The starting design was a 77-residue minibinder against a response regulator from Desulfocurvibacter africanus, a protein with a CheY-like receiver domain and a winged-helix DNA-binding domain.

Target sequence: MSDKPVCFVIEDEPIYVAIITEVLEKMNYQTVAAHSEKEAMSLLPRIDPALIVVDMHLHGRPRGLEIIRIIRGRSKRLGSVPIIGVSAADLCDLRPAGGNAEMNAFVSKLHLVQGLAEAVQKVA

Starting design: GREELVRRAREVFRRVLEAEDRRELFEEFLELVEEYIEEYLRELEEENGGDIDYEELRYRRRDAYGAANAFEEFANQ

In silico complex, binder last:
Amino acid sequence: MSDKPVCFVIEDEPIYVAIITEVLEKMNYQTVAAHSEKEAMSLLPRIDPALIVVDMHLHGRPRGLEIIRIIRGRSKRLGSVPIIGVSAADLCDLRPAGGNAEMNAFVSKLHLVQGLAEAVQKVA
Amino acid sequence: GREELVRRAREVFRRVLEAEDRRELFEEFLELVEEYIEEYLRELEEENGGDIDYEELRYRRRDAYGAANAFEEFANQ
Repeated sequence: MSDKPVCFVIEDEPIYVAIITEVLEKMNYQTVAAHSEKEAMSLLPRIDPALIVVDMHLHGRPRGLEIIRIIRGRSKRLGSVPIIGVSAADLCDLRPAGGNAEMNAFVSKLHLVQGLAEAVQKVA
Repeated sequence: GREELVRRAREVFRRVLEAEDRRELFEEFLELVEEYIEEYLRELEEENGGDIDYEELRYRRRDAYGAANAFEEFANQ
């Protein structure tokens, strides 16, 4: 059994999953990845994540905020787990949607490598 | 297939985290992304009997090149 904390990564693009995974593993996380919302909901009951990374768009659809809301509602523990949103979209375009307080940090995919590392240090 | 190309791209990215000279690794990564997109196109053609969903292809291309841009941004630090 690994003693490493688990990060749950929800991202449909396998190349992004690869980048995110390597950054997180260098920071001493093990990762579990879901490549779709359906897969994420199937996996979530089987894991106890210490950190969650969610793409704000899955397969081009802005599903990230709803996914975060569902995760937060699953249990008291998941209600307080650190969640980092990642997106190619500008954060300003996301703020009017009203869900930014539900995530603990937001990372632009353009600055994904350094930005994700900094976000993890801040929220974990 | 695409899974192998992802694995190779991951290995290239892992190397860049330890590298002093990142430019050559970015070029290798970008070539793998381009091959990944071409393989995705072949899979779409087989799956759809030659009737390609060009919106899906455009989405996948944009997303995969976005990952290459993230690699490039890091490599140029």

All structures and binding effects here were model predictions, and experiments might show otherwise.

The binder touched the target with three helices. On helix 1, Arg10 and Arg14 formed salt bridges with target Glu22, and Phe13 lay against target Ile19, Glu22, Val23 and Val113. From helix 2, Phe29 and Tyr36 packed on target Ile15. Helix 3 ran from Tyr59 and Arg60, beside target Asp12, to Glu73 and Phe74, at target His111 and Val113. This design was the first reference.

The first variant, R10I with F74M, ranked worse. Arg10 had formed salt bridges with target Glu22 and Glu25, whereas the uncharged isoleucine sat on target Pro14 and Ile15 in a shifted pose. Met74 still reached target Val113, but binder Phe13 lost it, along with target Val23.

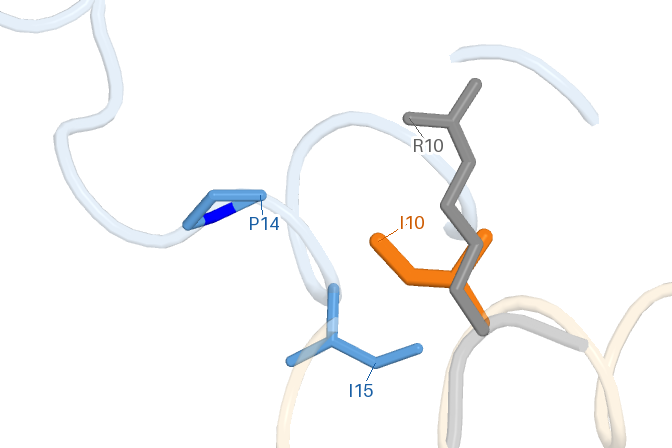
R10I near target Pro14 and Ile15, with the old binder laid onto the new pose, the old side chain gray, the new one orange and target residues blue. Only one of the repeated predictions is pictured each time, with dashes for its possible hydrogen bonds; some don't hold up in repeat predictions, and the text doesn't count them.

F29Y with F74L greatly reduced predicted binding. Phe29 had covered target Ile15 and Ile19, while the more polar tyrosine kept only Ile15. Leu74 retained target Val113 and added Glu22, but the pose shifted and binder Arg10 lost its packing on target Ala18, Thr21 and Glu22.

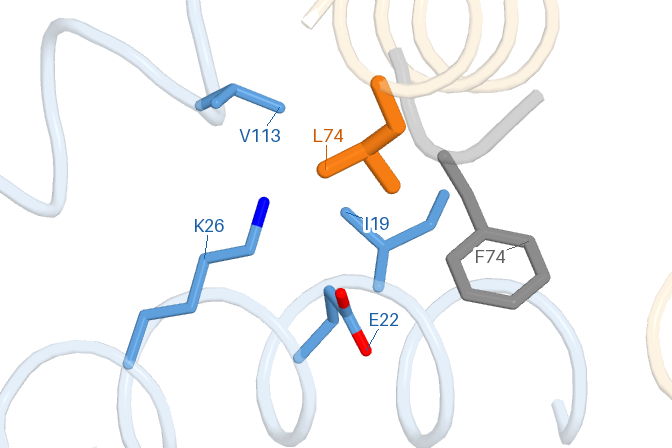
F74L with target Ile19, Glu22, Lys26 and Val113, the old binder laid onto the new pose.

Combining F13L and L17I on helix 1 was predicted to be very harmful. The model could no longer place the binder reliably. Both residues had packed on target Glu22, and a leucine may have underfilled the neighbouring hydrophobic patch occupied by Phe13.

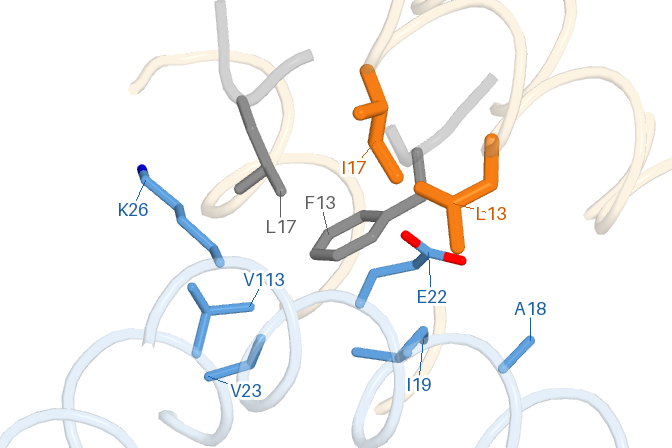
F13L and L17I with target Ala18, Ile19, Glu22, Val23, Lys26 and Val113.

The variant carrying F13K and A64M ranked far worse, with no dependable pose. Lysine would bring a charge to the greasy surface of target Ile19, Val23 and Val113. Methionine added bulk where Ala64 had only grazed target Glu13.

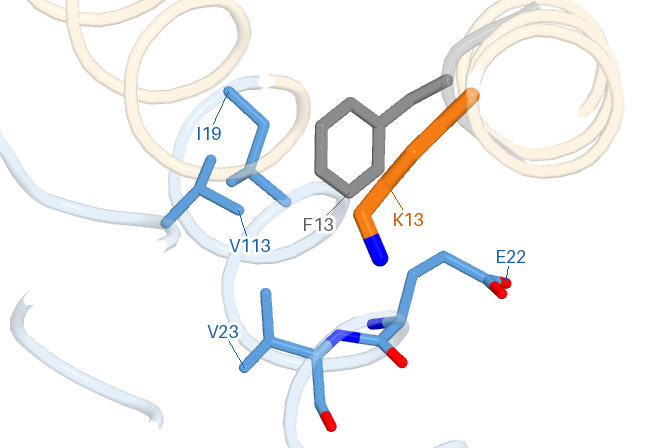
F13K laid onto the earlier pose, with target Ile19, Glu22, Val23 and Val113.

With R14K and E73D, predicted binding improved, and this variant became the reference. Both changes preserved charge. Lys14 packed on target Glu22 without the arginine's salt bridge, and the shorter Asp73 kept the hydrogen bond and packing with target His111. Binder Leu17 gained contact with target Lys26, but these small differences did not clearly explain the gain.

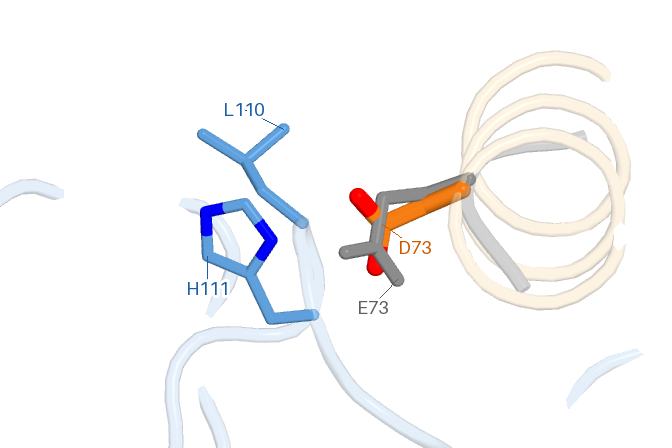
E73D with target Leu110 and His111.

R10V with E56W was predicted to be strongly deleterious, and the binder's placement became uncertain. Valine could not replace Arg10's salt bridges to target Glu22 and Glu25. Glu56 had made no steady target contact, so the tryptophan's part was unclear.

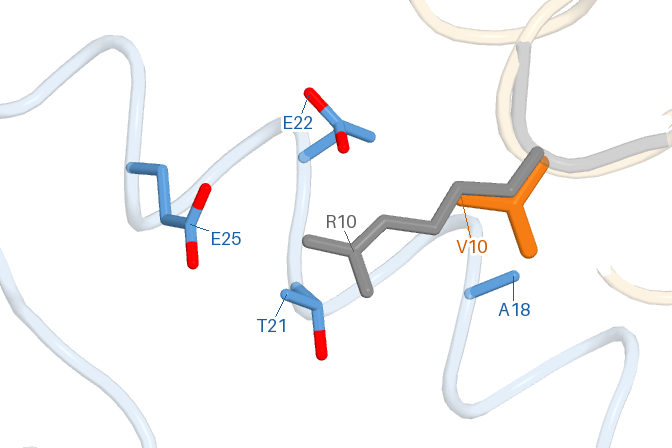
R10V laid onto the earlier pose, with target Ala18, Thr21, Glu22 and Glu25.

Pairing R10Y with Y36R ranked far worse and gave no credible complex. Position 10 lost its positive charge. Position 36 lost a ring that had packed on target Ile15 while its hydroxyl bonded to target Glu13, a dual role that arginine might fill poorly.

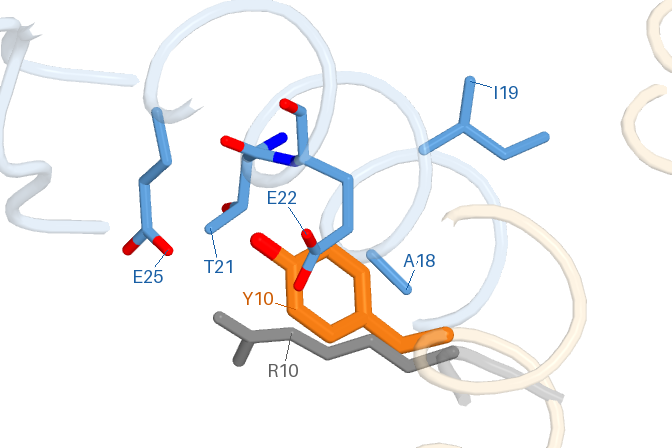
R10Y laid onto the earlier pose, with target Ala18, Ile19, Thr21, Glu22 and Glu25.

Predicted binding fell sharply with E56Q and F74N. No reliable pose emerged. Since Glu56 had no lasting contact, the likelier cause was replacing Phe74 with a small polar amide opposite target Val113, though neither change was tried alone.

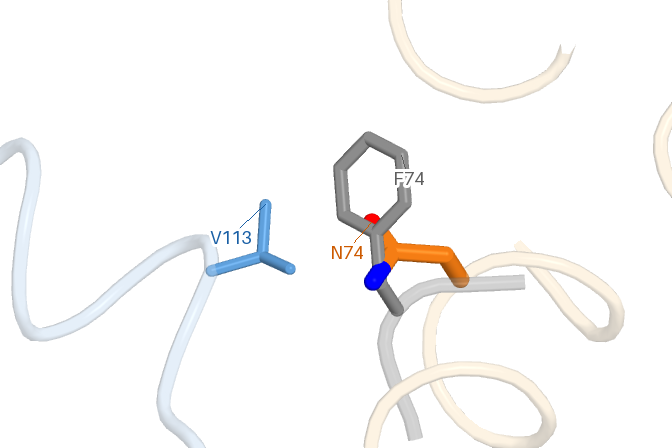
F74N with target Val113.

R10I returned alongside A64L, and the pair was predicted to be very harmful. This time the model did not settle on a pose. The salt bridges from position 10 were again forfeited, and leucine may have crowded the area near target Glu13.

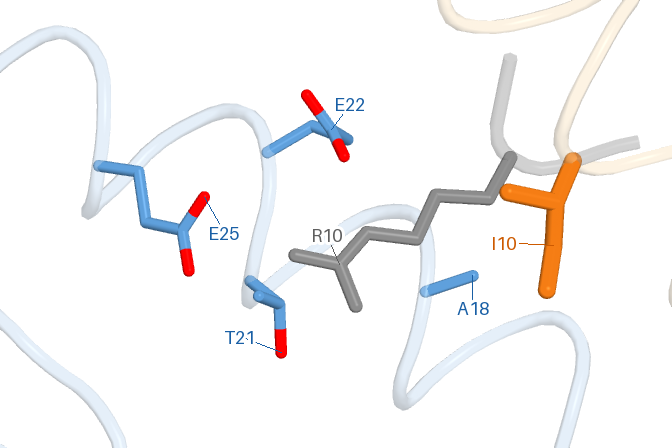
R10I with target Ala18, Thr21, Glu22 and Glu25.

A variant with F13L and E18V ranked far worse. Leu13 kept target Ile19 and Glu22 but fell short of Val23 and Val113, suggesting that the larger ring was needed to span the patch. Val18, like the glutamate in the reference, scarcely met target Lys26. Binder Arg10 also lost its salt bridge to target Glu25.

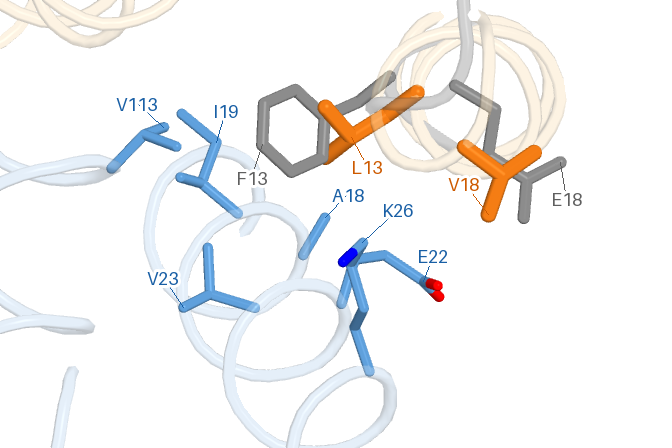
F13L and E18V with target Ala18, Ile19, Glu22, Val23, Lys26 and Val113.

For R10Y with D73M, predicted binding was much reduced. The binder adopted a different pose, with Tyr10 on target Pro14 and Ile15, away from the glutamates that arginine had held. Met73 packed on target Val113 instead of bonding to His111. Polar anchors at both positions were gone, which probably let the binder move.

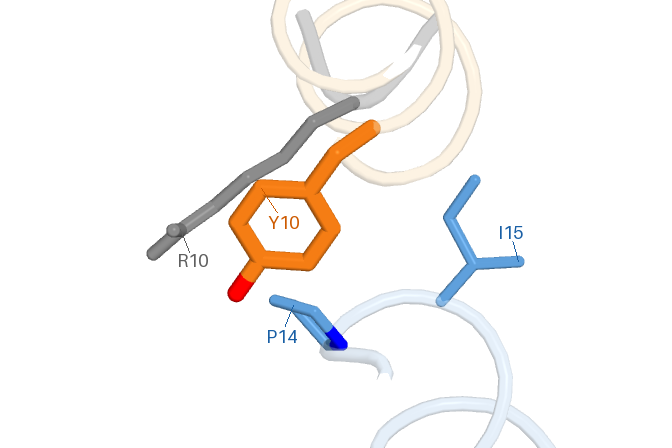
R10Y with target Pro14 and Ile15, the old binder laid onto the new pose.

Y36L with A70S was predicted to be highly deleterious, leaving the pose unresolved. Leucine lacked the hydroxyl that Tyr36 had offered target Glu13. Ala70 had lightly touched target Lys109, Leu110, Leu112 and Val113, a largely nonpolar setting that may not suit serine.

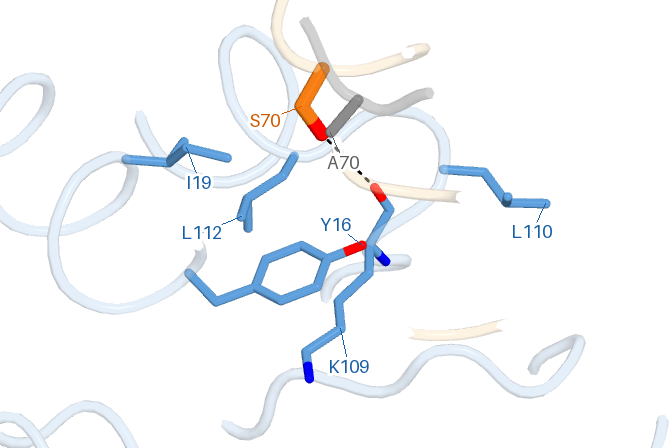
A70S with target Tyr16, Ile19, Lys109, Leu110 and Leu112.

Together, R60N and D73Q ranked far worse. Arg60 had formed salt bridges with target Asp12 and Glu13, whereas the short, neutral asparagine only brushed Glu13. Gln73 rested on target Leu110 without the bond to His111. Binder Tyr59 also lost hydrogen bonds, so both ends of the helix 3 interface appeared loosened.

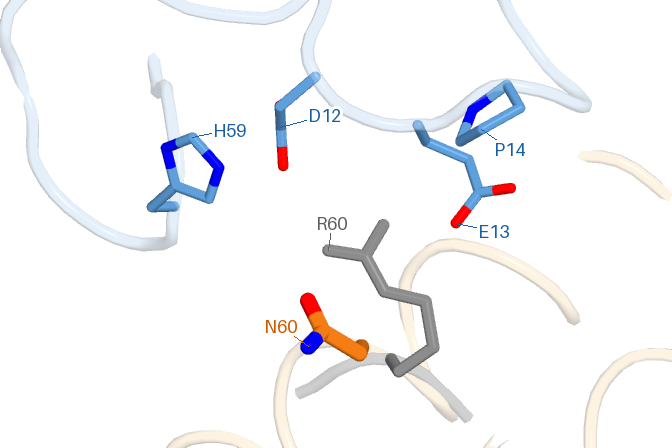
R60N with target Asp12, Glu13, Pro14 and His59.

F13Y with F74Y cut predicted binding severely, and no trustworthy pose remained. Both phenylalanines had packed on target Val113. Each change added only a hydroxyl, which could be costly to bury there without a hydrogen-bonding partner.

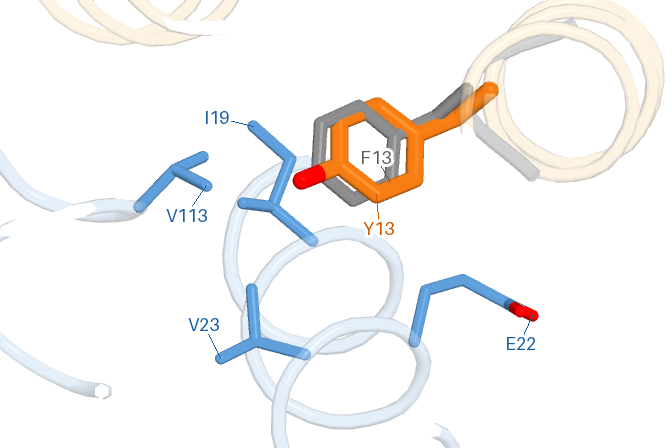
F13Y with target Ile19, Glu22, Val23 and Val113.

The combination of Y59H and F74V was predicted to be very harmful. The binder could not be positioned with confidence. Tyr59 had hydrogen-bonded to target Asp12 and the backbone of target His59 and Gly60, and histidine had less reach. Valine at 74 may have been too short to cover target Val113.

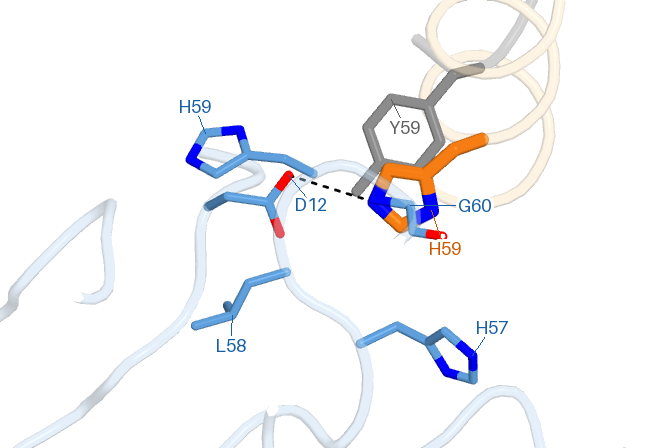
Y59H with target Asp12, His57, Leu58, His59 and Gly60.

E11S with Y59Q ranked better and became the new reference. Neither glutamate nor serine at binder position 11 made steady target contact. Gln59 kept only packing on target Gly60, so the tyrosine's hydrogen bonds seemed dispensable, casting suspicion on F74V in the previous variant. Binder Asp63 no longer sat close to target Glu11. That relief of like charges may have helped, as may removing an acid from the binder, but the contacts did not settle it.

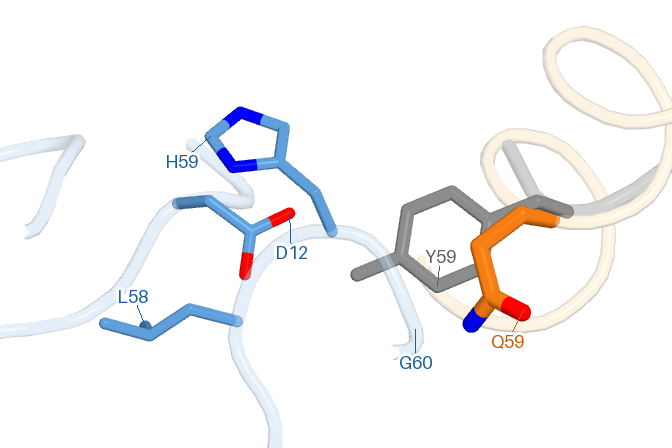
Y59Q with target Asp12, Leu58, His59 and Gly60.

Predicted binding was reduced by D63K with D73I. Asp63 had sat near the like charges of target Asp12 and Glu13. Lysine made salt bridges with target Glu11, Asp12 and Asp55, though it also approached the positive target Lys109. Ile73 traded the bond to target His111 for packing on Leu110, which may have outweighed any benefit from the lysine.

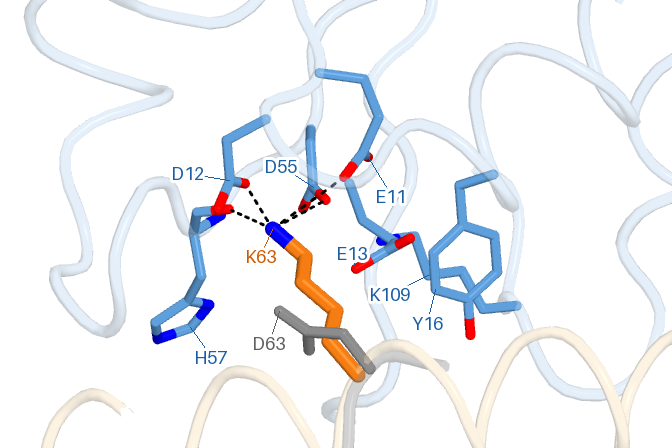
D63K with target Glu11, Asp12, Glu13, Tyr16, Asp55, His57 and Lys109.

E18K with R60Y ranked far worse and yielded no convincing pose. Tyrosine removed the charge that had paired with target Asp12 and Glu13. Lys18 placed a positive charge near target Lys26, which Glu18 had only skimmed.

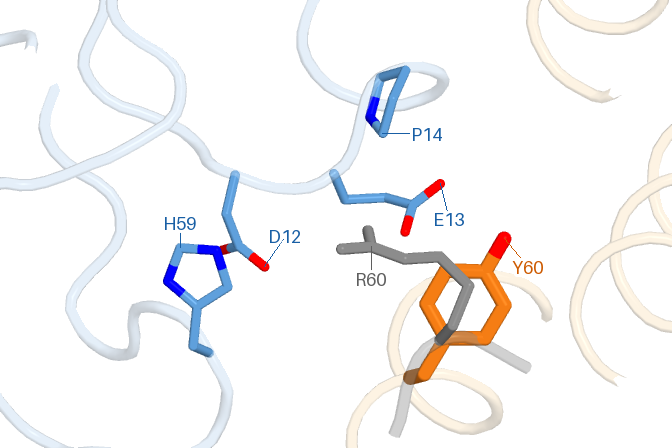
R60Y with target Asp12, Glu13, Pro14 and His59.

A64S with D73E was predicted to be strongly deleterious. Glu73 held target His111 as aspartate had. Ser64 gained a hydrogen bond to target Glu13, while binder Tyr36 lost both its bond and its packing there. The serine may have competed for that carboxylate, although the return to glutamate could also have contributed.

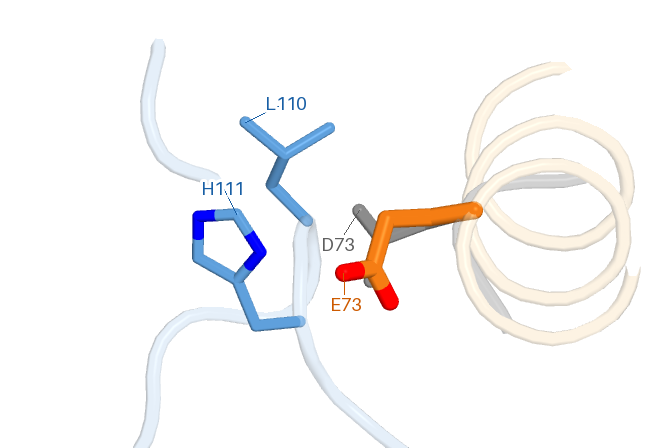
D73E with target Leu110 and His111.

The best design overall carried E11S, R14K, Y59Q and E73D. It ranked far better than the start and had a confidently predicted interface.

Final design: GREELVRRARSVFKRVLEAEDRRELFEEFLELVEEYIEEYLRELEEENGGDIDYEELRQRRRDAYGAANAFEDFANQ

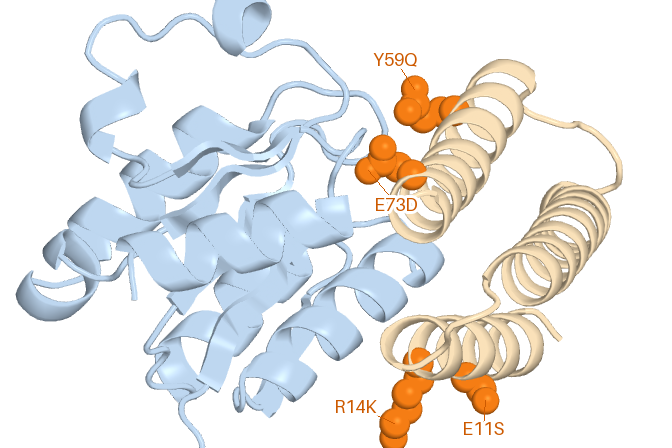
The final complex, with the target pale blue, the binder pale orange and side chains that differ from the start as orange spheres.

Because changes came in pairs, preferences at single positions remained inferences. The predictions favored a hydrophobic centre, with binder Phe13, Phe29 and Phe74 covering target Ile15, Ile19, Val23 and Val113. Around it they favored binder Arg10 opposite target Glu22 and Glu25, Arg60 opposite target Asp12 and Glu13, Tyr36 bonded to target Glu13, and an acid at 73, aspartate in the best design, against target His111. Small residues suited binder positions 64 and 70, both best left as alanine, while Gly66 and Ala67 offered backbone hydrogen bonds to target Tyr16. Binder positions 11, 14 and 59 had room for polar alternatives. The predictions argued against shrinking the phenylalanines or making them polar, neutralizing the arginines at 10 and 60, or gaining a new contact at the expense of an established anchor.